# Fitting a nanobody to a helical antitoxin surface

A helical surface that mixes small nonpolar residues with charged ones poses a double problem: a binder must cover the nonpolar patches closely without stranding polar groups away from water or a partner. Here that surface belongs to a bacterial antitoxin VbhA domain-containing protein, and the binder is a 117-residue nanobody. All structures and outcomes are model predictions, untested by experiment.

Target sequence: MPKTANGRVLERLLEPVSSSLNEEAARKLIGLRADRKAQARVEELARKCNEGELTPEERAEYETYVLAGDFIAILQAKARLLLSRRGQRA

Starting nanobody: EVQLVESGGGLVQPGGSLTLSCAASGFTISTFILAWYRQAPGKKRELVAYILSSGGANYMKSVKGRFTISRDNAKNSVYLQMNSLRAEDTAVYYCAAHGLFTPEVYWGQGTLVTVSS

Predicted starting complex, target first:
Amino acid sequence: MPKTANGRVLERLLEPVSSSLNEEAARKLIGLRADRKAQARVEELARKCNEGELTPEERAEYETYVLAGDFIAILQAKARLLLSRRGQRA
Amino acid sequence: EVQLVESGGGLVQPGGSLTLSCAASGFTISTFILAWYRQAPGKKRELVAYILSSGGANYMKSVKGRFTISRDNAKNSVYLQMNSLRAEDTAVYYCAAHGLFTPEVYWGQGTLVTVSS
């Protein structure tokens, strides 16, 4: 899977969703976090990645987490922008 | 202890350049989304740029083409190269680390950039 365009593609595809957010949904999205088990697993995989210790199966798993994390990060960034604009109207 | 420490701010003339650095300790940045925010006097903090864990970068409209965010996972650091600086870029710049896989947003203490003749 080519990764050079993943962030740009995700950002483009997610723009209609982010433009539909109301303030309540934006706040919930900004606070969204994976559960503790997923957080611990991702940290372990990141450590292994940095040390060159990932197996092929672990690399596929890690790359899935990275994509999911990037997906949510784009939405959270757009939600923060939306809330910043509303705060500036007052 | 988790820390983000910004450096590289200072006084620069319009049209000049600065490189901001942010060194992380107490956690590994590899799966974090890293971002630079800025806050000008009397204004709300605003997102300047972010870089995904996969390496994709995004920029606010007013800095696109002038600023470049980058990350170095081996050095546990994130950078902001700022070129063609304008007076409107004057602000305290903050490094942040966040994302789906962290329990909270981590913030640095900020570094002041002043663009003035």
């Amino acid at each position: 899977m080519p990764k050079t365009a993943n962030g740009r593609v995700l950002e483009r595809l997610l723009e209609p969703v982010s433009s539909s957010l109301n303030e309540e949904a934006a706040r919930k999205l900004i606070g969204l976090r994976a559960d503790r088990k997923a957080q611990a697993r991702v940290e372990e995989l990141a450590r292994k990645c940095n040390e060159g210790e990932l197996t092929p199966e672990e690399r596929a798993e890690y790359e899935t987490y990275v994509l999911a994390g990037d997906f949510i990060a784009i939405l959270q960034a757009k939600a923060r922008l939306l809330l910043s604009r509303r705060g500036q109207r007052a | 202890e988790v820390q983000l420490v910004e450096s590289g701010g200072g006084l620069v003339q319009p049209g000049g350049s600065l490189t901001l650095s942010c060194a992380a300790s107490g956690f590994t940045i590899s799966t974090f989304i890293l971002a630079w925010y800025r806050q000008a006097p009397g204004k709300k903090r605003e997102l300047v740029a972010y870089i995904l864990s996969s390496g994709g970068a995004n920029y606010m409209k007013s800095v696109k083409g002038r600023f470049t965010i980058s990350r170095d996972n081996a050095k546990n650091s994130v950078y902001l190269q700022m070129n063609s600086l304008r007076a409107e870029d004057t602000a305290v710049y903050y490094c942040a680390a966040h994302g789906l896989f962290t329990p909270e947003v981590y913030w640095g203490q900020g570094t002041l950039v002043t663009v003035s003749s």

Numbering is sequential along each chain rather than by an antibody scheme, and residues are the binder's unless labelled as the target's. Initially, the CDR1 loop meets target V42 and Y62, CDR2 gathers around target D70, and CDR3 lies against target residues including A34, Y65 and G69.

Mutant 1. L52H/F101T changes a leucine resting on target D70 and I74 and a phenylalanine touching target A34, V42, Y65 and G69. Applied to the starting binder, the pair is predicted to be detrimental to binding. No reliable complex emerges. Both edits trade hydrophobic surface for polarity, so either could be responsible.

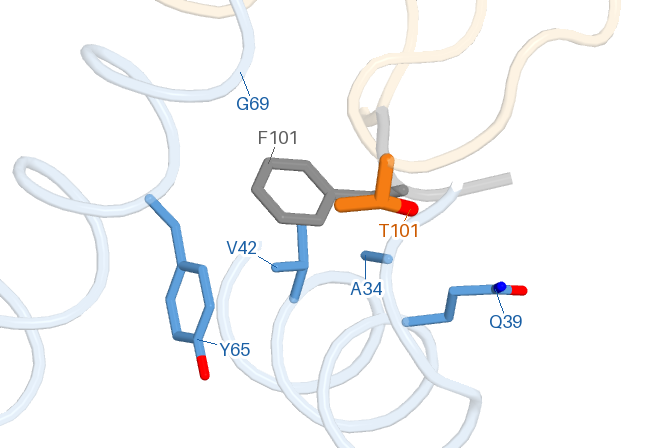
F101T is shown with target A34, V42, Y65 and G69, the old side chain in gray, the new in orange and the target's residues in blue. Each close-up shows one of several predicted models, with close polar atoms joined by dashes; a bond that most other predictions lack is treated as absent in the text.

Mutant 2. T31N/H98R/G99E alters T31, which lies against target V42 and Y62, and two CDR3 residues that graze target R80 (H98) and target R33 and Q76 (G99). Compared with the start, the mutant is predicted to bind far more weakly. Its placement is uncertain, leaving the cause unresolved.

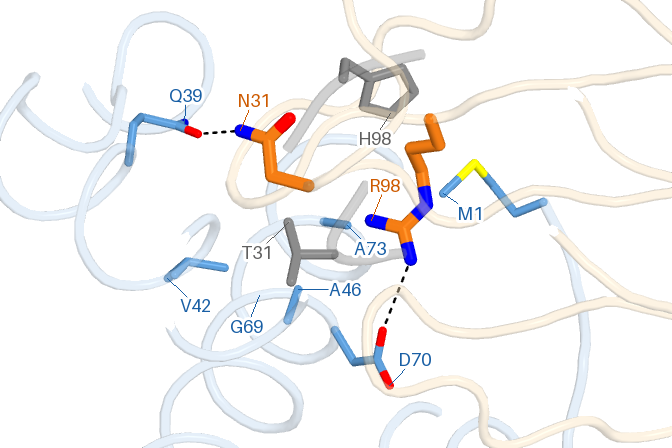
T31N and H98R are shown with target Q39, V42, A46, D70 and A73.

Mutant 3. S30R/I33N/S53G replaces S30, which skims target N50 and Y62; I33, which touches target A73; and S53, which hydrogen-bonds to target D70 through both backbone and hydroxyl. The mutant should, by prediction, bind more tightly, and it becomes the best design so far. R30 stretches over target A46, C49, N50 and Y62, and both it and T28 hydrogen-bond to target N50. These contacts plausibly outweigh the lost hydroxyl.

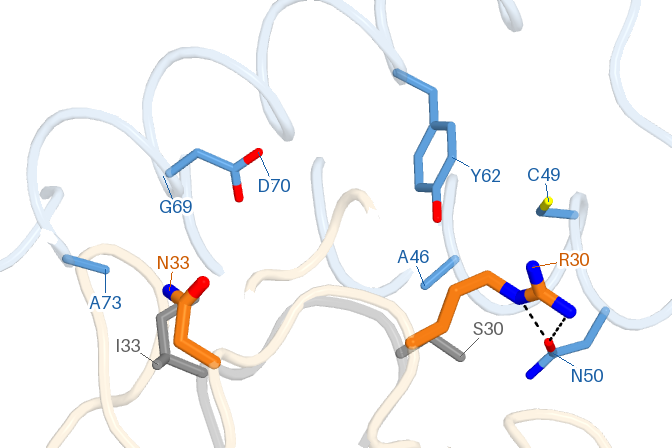
S30R and I33N are shown with target A46, C49, N50, Y62 and A73.

Mutant 4. Y50L/S54T edits two CDR2 residues, one resting on target A77 and the other hydrogen-bonded to target D70. Binding is expected to decrease sharply relative to the best design so far. No dependable structure results; the missing ring or crowding by threonine's methyl group could explain the drop.

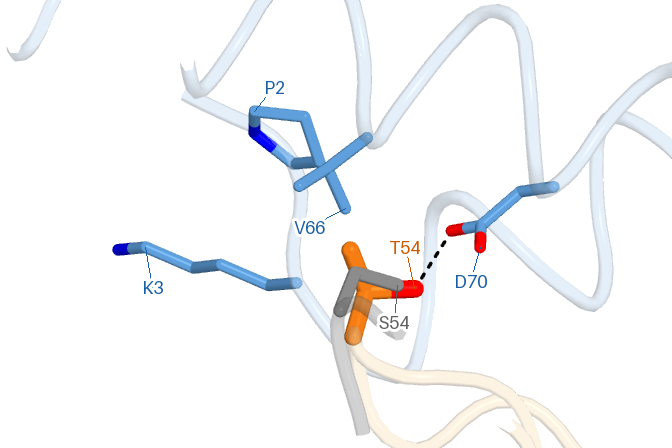
S54T is shown with target P2, K3, V66 and D70.

Mutant 5. R30S removes the arginine spanning target A46, C49, N50 and Y62. Under this edit, the modelled interaction is strongly disfavoured. The binder finds no convincing position. This single change isolates R30, and suggests that serine is too short to replace its packing.

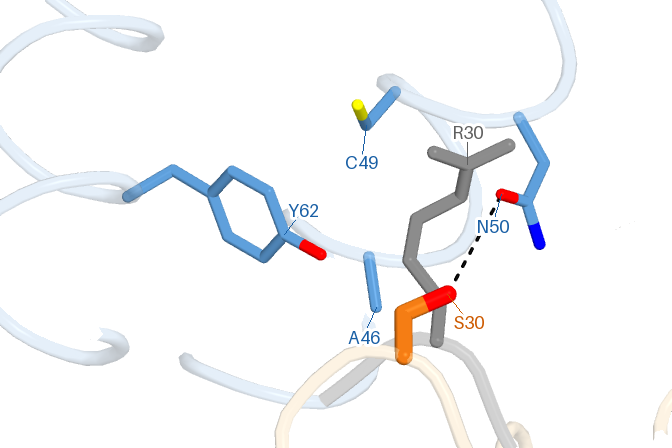
R30S is shown with target A46, C49, N50 and Y62.

Mutant 6. R30L/L52K/T102N changes that same arginine, the leucine on target D70 and I74, and T102, whose backbone bonds to target R33. Introduced into the best design so far, the edits produce a large predicted loss in binding. The geometry is unresolved, but leucine cannot reproduce arginine's hydrogen bond, and lysine may sit poorly against target I74.

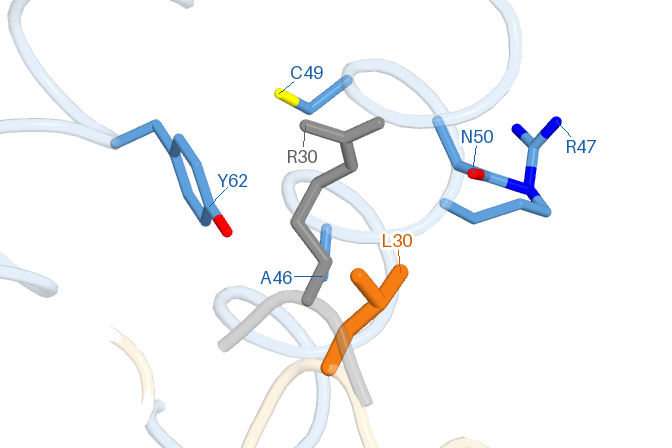
R30L is shown with target A46, R47, C49, N50 and Y62.

Mutant 7. G99R adds a side chain where CDR3 only brushes target L32, R33 and Q76. The edit is predicted to benefit binding and is carried forward. R99 forms a salt bridge with target E43, while F101 gains a backbone hydrogen bond to target A34 and packing against target A68 and G69. Charge pairing and a reseated loop apparently repay the packing lost at T31, N33 and L100.

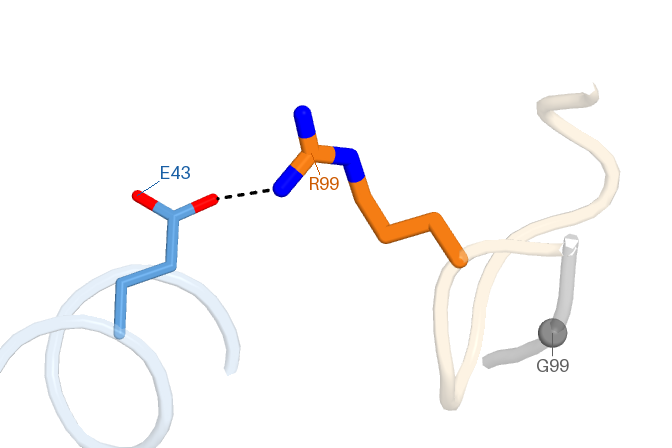
G99R is shown with target E43, the old binder laid onto the new pose.

Mutant 8. R30S/N33I replaces the arginine on target A46, C49 and N50 and an asparagine in faint contact with target G69 and A73. Against the best design so far, the mutant has much weaker computed binding. It yields no trustworthy arrangement. Mutant 5 makes R30S the likely cause, leaving N33I hard to judge.

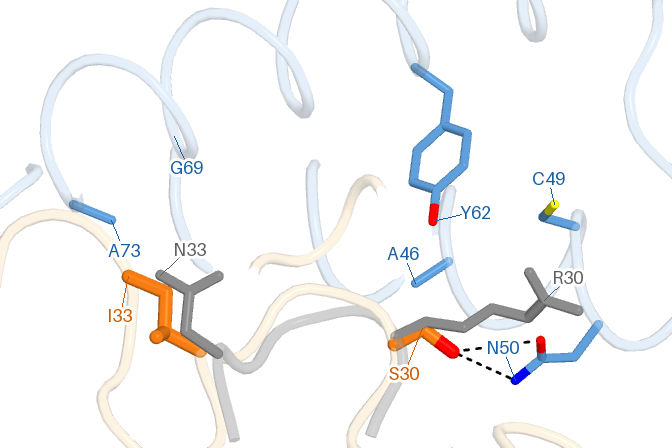
R30S and N33I are shown with target A46, C49, N50, G69 and A73.

Mutant 9. G53Q/S54G/R99S alters two residues hydrogen-bonded to target D70 and the arginine paired with target E43. In the model, this mutant should bind far less tightly. Q53 reaches target V66 and both backbone bonds to target D70 survive, but the S54 hydroxyl bond and the salt bridge disappear, as does the bond from F101 to target A34. The new packing probably cannot cover these losses.

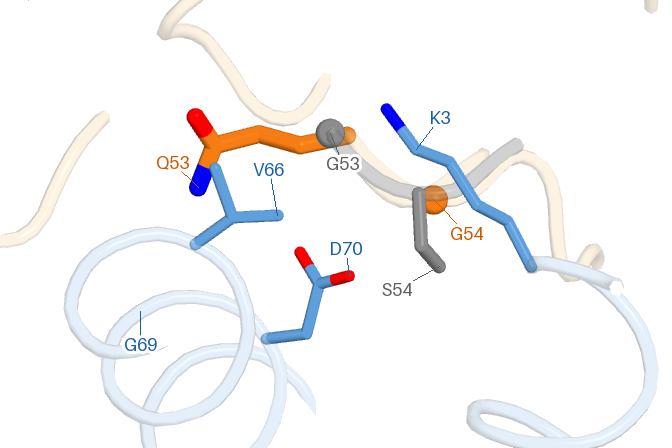
S54G and G53Q are shown with target K3, V66, G69 and D70.

Mutant 10. R30S again shortens the side chain lying on target A46, C49 and N50, now with R99 present. Binding is expected to fall steeply. No credible complex forms, suggesting that the CDR3 salt bridge cannot substitute for the CDR1 contacts.

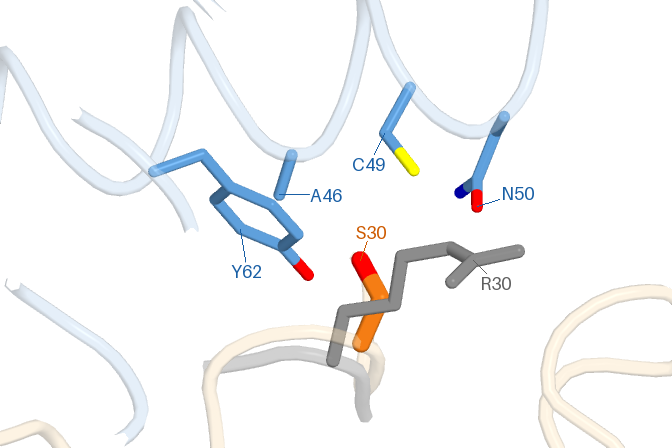
R30S is shown beside target A46, C49, N50 and Y62.

Mutant 11. G53V puts a branched side chain on a residue whose backbone bonds to target D70. The predicted interaction is essentially unaffected, and the edit is not kept. V53 meets target V66, but backbone bonding to target D70 is lost, along with the contacts of T28 with target N50 and L52 with target I74. Gains and losses may cancel.

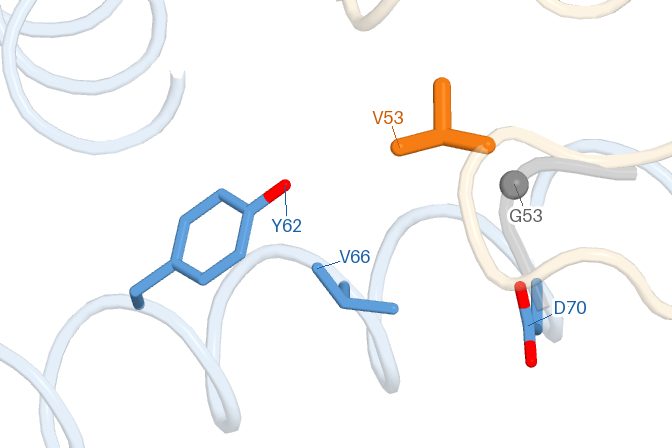
G53V is shown with target Y62, V66 and D70.

Mutant 12. R30S/G56S/T102D changes the arginine bonded to target N50, a glycine grazing target T4 and a threonine against target Q39. Together they produce a large loss in computed binding. The binding mode is uncertain. R30S could account for the result, so little follows about the other edits.

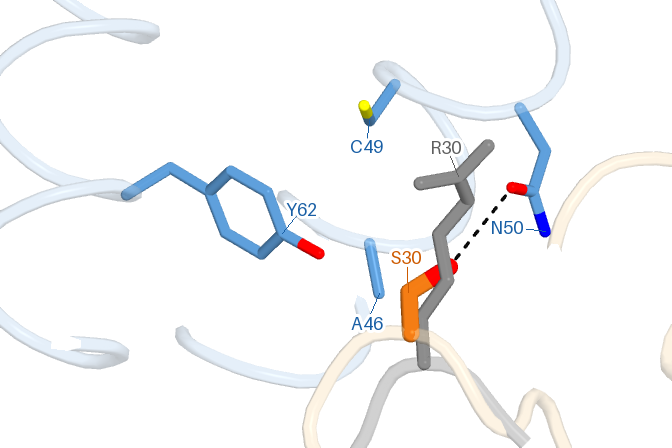
R30S is shown among target A46, C49, N50 and Y62.

Mutant 13. S54N/G56L enlarges the serine that bonds to target D70 through backbone and hydroxyl, and the glycine near target T4. The pair is predicted to be highly detrimental to binding. Without a reliable structure, one can only infer that this part of CDR2 has little room or needs serine's particular geometry.

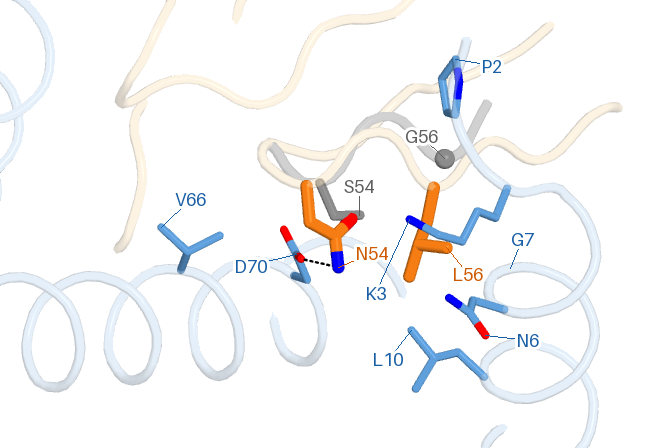
S54N and G56L are shown with target K3, N6, G7, L10 and D70.

Mutant 14. N33I/G53V replaces the asparagine skimming target G69 and A73 and the glycine bonded to target D70. Versus the best design so far, the mutant is predicted to bind far more tightly, and both edits are kept. I33 rests on target A73, V53 meets target V66 while retaining its backbone bond, and T31 gains target A46. Since G53V alone is neutral, isoleucine probably supplies the gain or cooperates with valine in covering nonpolar surface.

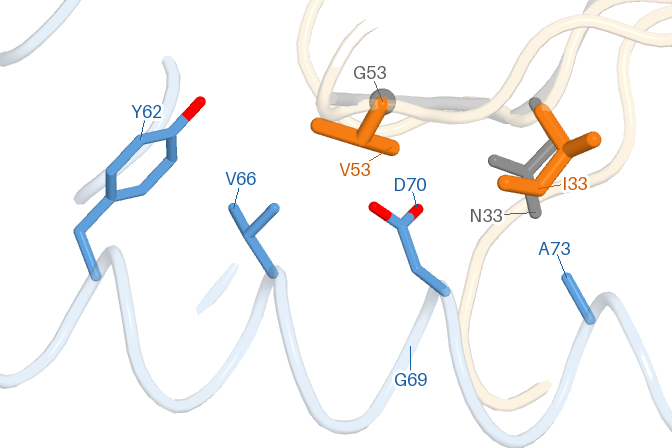
G53V and N33I are shown with target Y62, V66, G69, D70 and A73.

Mutant 15. R30S/H98E edits the arginine covering target A46, C49, N50 and Y62 and the histidine just reaching target R80. Binding is expected to decrease greatly. S30 still hydrogen-bonds to target N50, and E98 makes a salt bridge with target R80, but the arginine's packing and the T28 hydrogen bond vanish. Position 30 apparently needs more than a hydrogen bond.

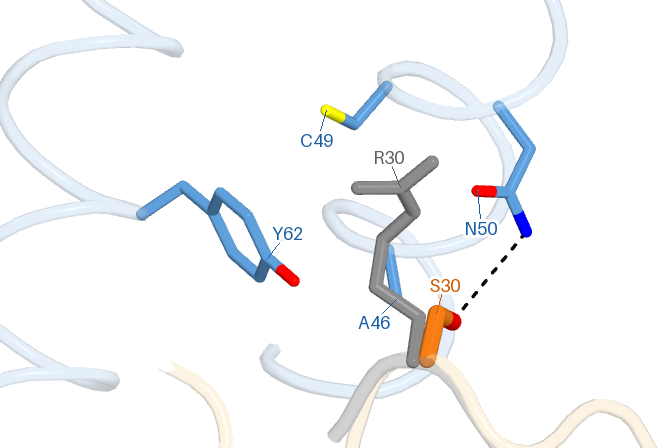
R30S is shown near target A46, C49, N50 and Y62.

Mutant 16. V53I/L100H/T102S changes residues lying against target V66, G69 and Q39, respectively. Under these edits, the computed interaction is heavily disfavoured. I53 keeps valine's contacts, H100 hydrogen-bonds to target Q39, Y65 and G69, and the S102 backbone bonds to target L32. However, F101 leaves target V42 and Y65, and the added polar bonds may be poor compensation for that aromatic packing.

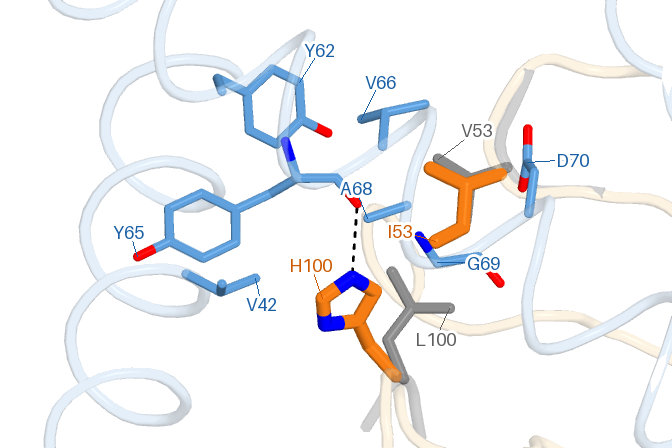
L100H and V53I are shown with target V42, Y65, V66, G69 and D70.

Mutant 17. L100N swaps the leucine on target G69 for a polar residue of similar size. The edit produces a predicted loss in binding. N100 still touches target G69, while T31 loses target A46. An amide is costlier to remove from water than leucine, which may explain the difference.

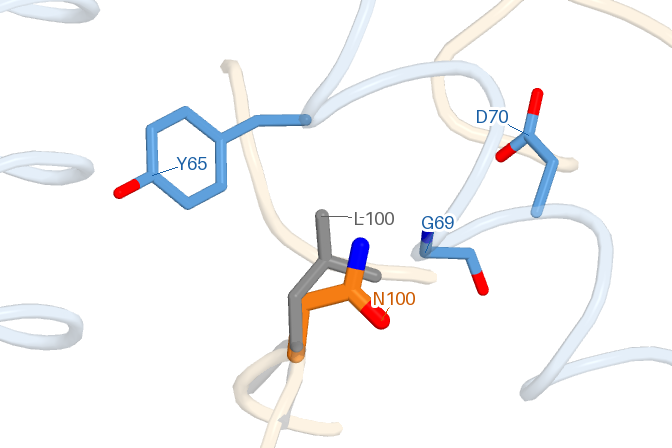
L100N is shown with target Y65, G69 and D70.

Mutant 18. R99L/F101W replaces the partner of target E43 and the ring seated among target V42, Y65, A68, G69 and I72. The combination is predicted to harm binding severely. W101 keeps most of that packing and bonds to the backbone of target Y65, but the salt bridge is gone and T28, R30 and T31 all shed contacts. Lost charge, displacement by the larger ring, or both may be responsible.

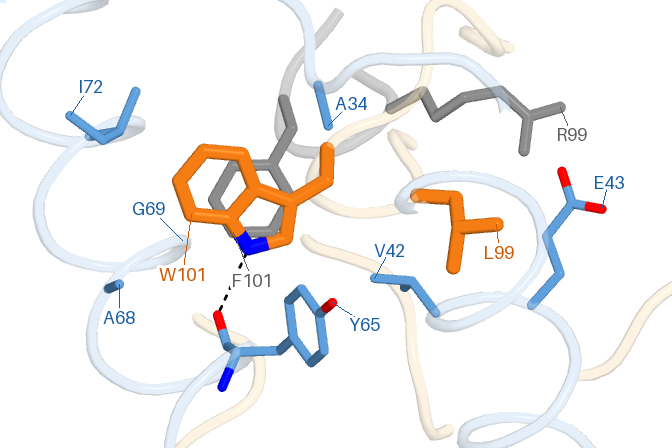
F101W and R99L are shown with target A34, V42, E43, Y65 and I72.

Mutant 19. R30Y/T31N alters the arginine across target A46, C49, N50 and Y62 and the threonine on target V42, A46 and Y62. Compared with the best design so far, modelled binding is weaker. Y30 retains only packing with target N50, N31 only target A46, and T28 loses its hydrogen bond. CDR1 seems to fit less closely.

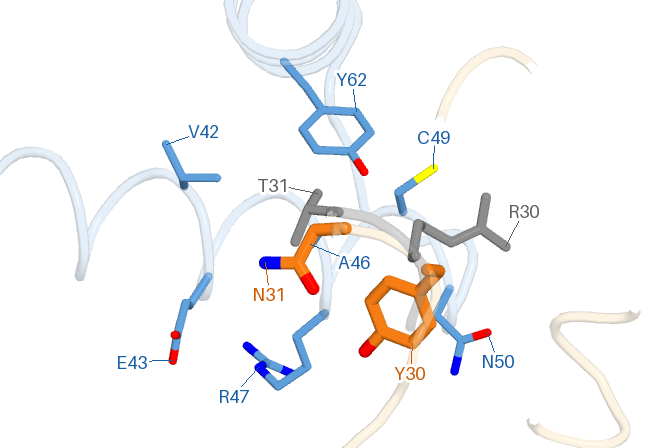
R30Y and T31N are shown with target V42, A46, C49, N50 and Y62.

The best design overall is mutant 14, which differs from the start by S30R/S53V/G99R, with position 33 back at isoleucine. Its interface is confidently modelled, and its predicted binding is far better than that of the start.

Final nanobody: EVQLVESGGGLVQPGGSLTLSCAASGFTIRTFILAWYRQAPGKKRELVAYILVSGGANYMKSVKGRFTISRDNAKNSVYLQMNSLRAEDTAVYYCAAHRLFTPEVYWGQGTLVTVSS

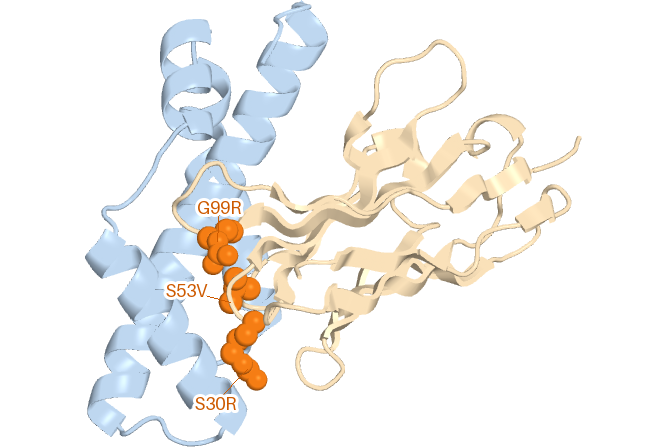
The final complex is shown with the target in pale blue, the binder in pale orange and side chains that differ from the start as orange spheres.

The predictions favour a binder that combines nonpolar packing with well-placed polar anchors. Arginine at position 30 lies along target A46, C49 and Y62 and hydrogen-bonds to target N50, while arginine at 99 pairs with target E43. Single edits support both, as well as leucine over asparagine at 100. Evidence from combined edits favours isoleucine at 33 with valine at 53, against target A73 and V66, and phenylalanine at 101 against target V42 and Y65. It also suggests keeping T31, Y50, L52 and the small hydroxyl side chain of S54 beside target D70.

The predictions argue against shortening R30 to serine, removing the charge at 99, or making the nonpolar contacts polar. An extra hydrogen bond or salt bridge is not expected to help when established packing is given up along the way.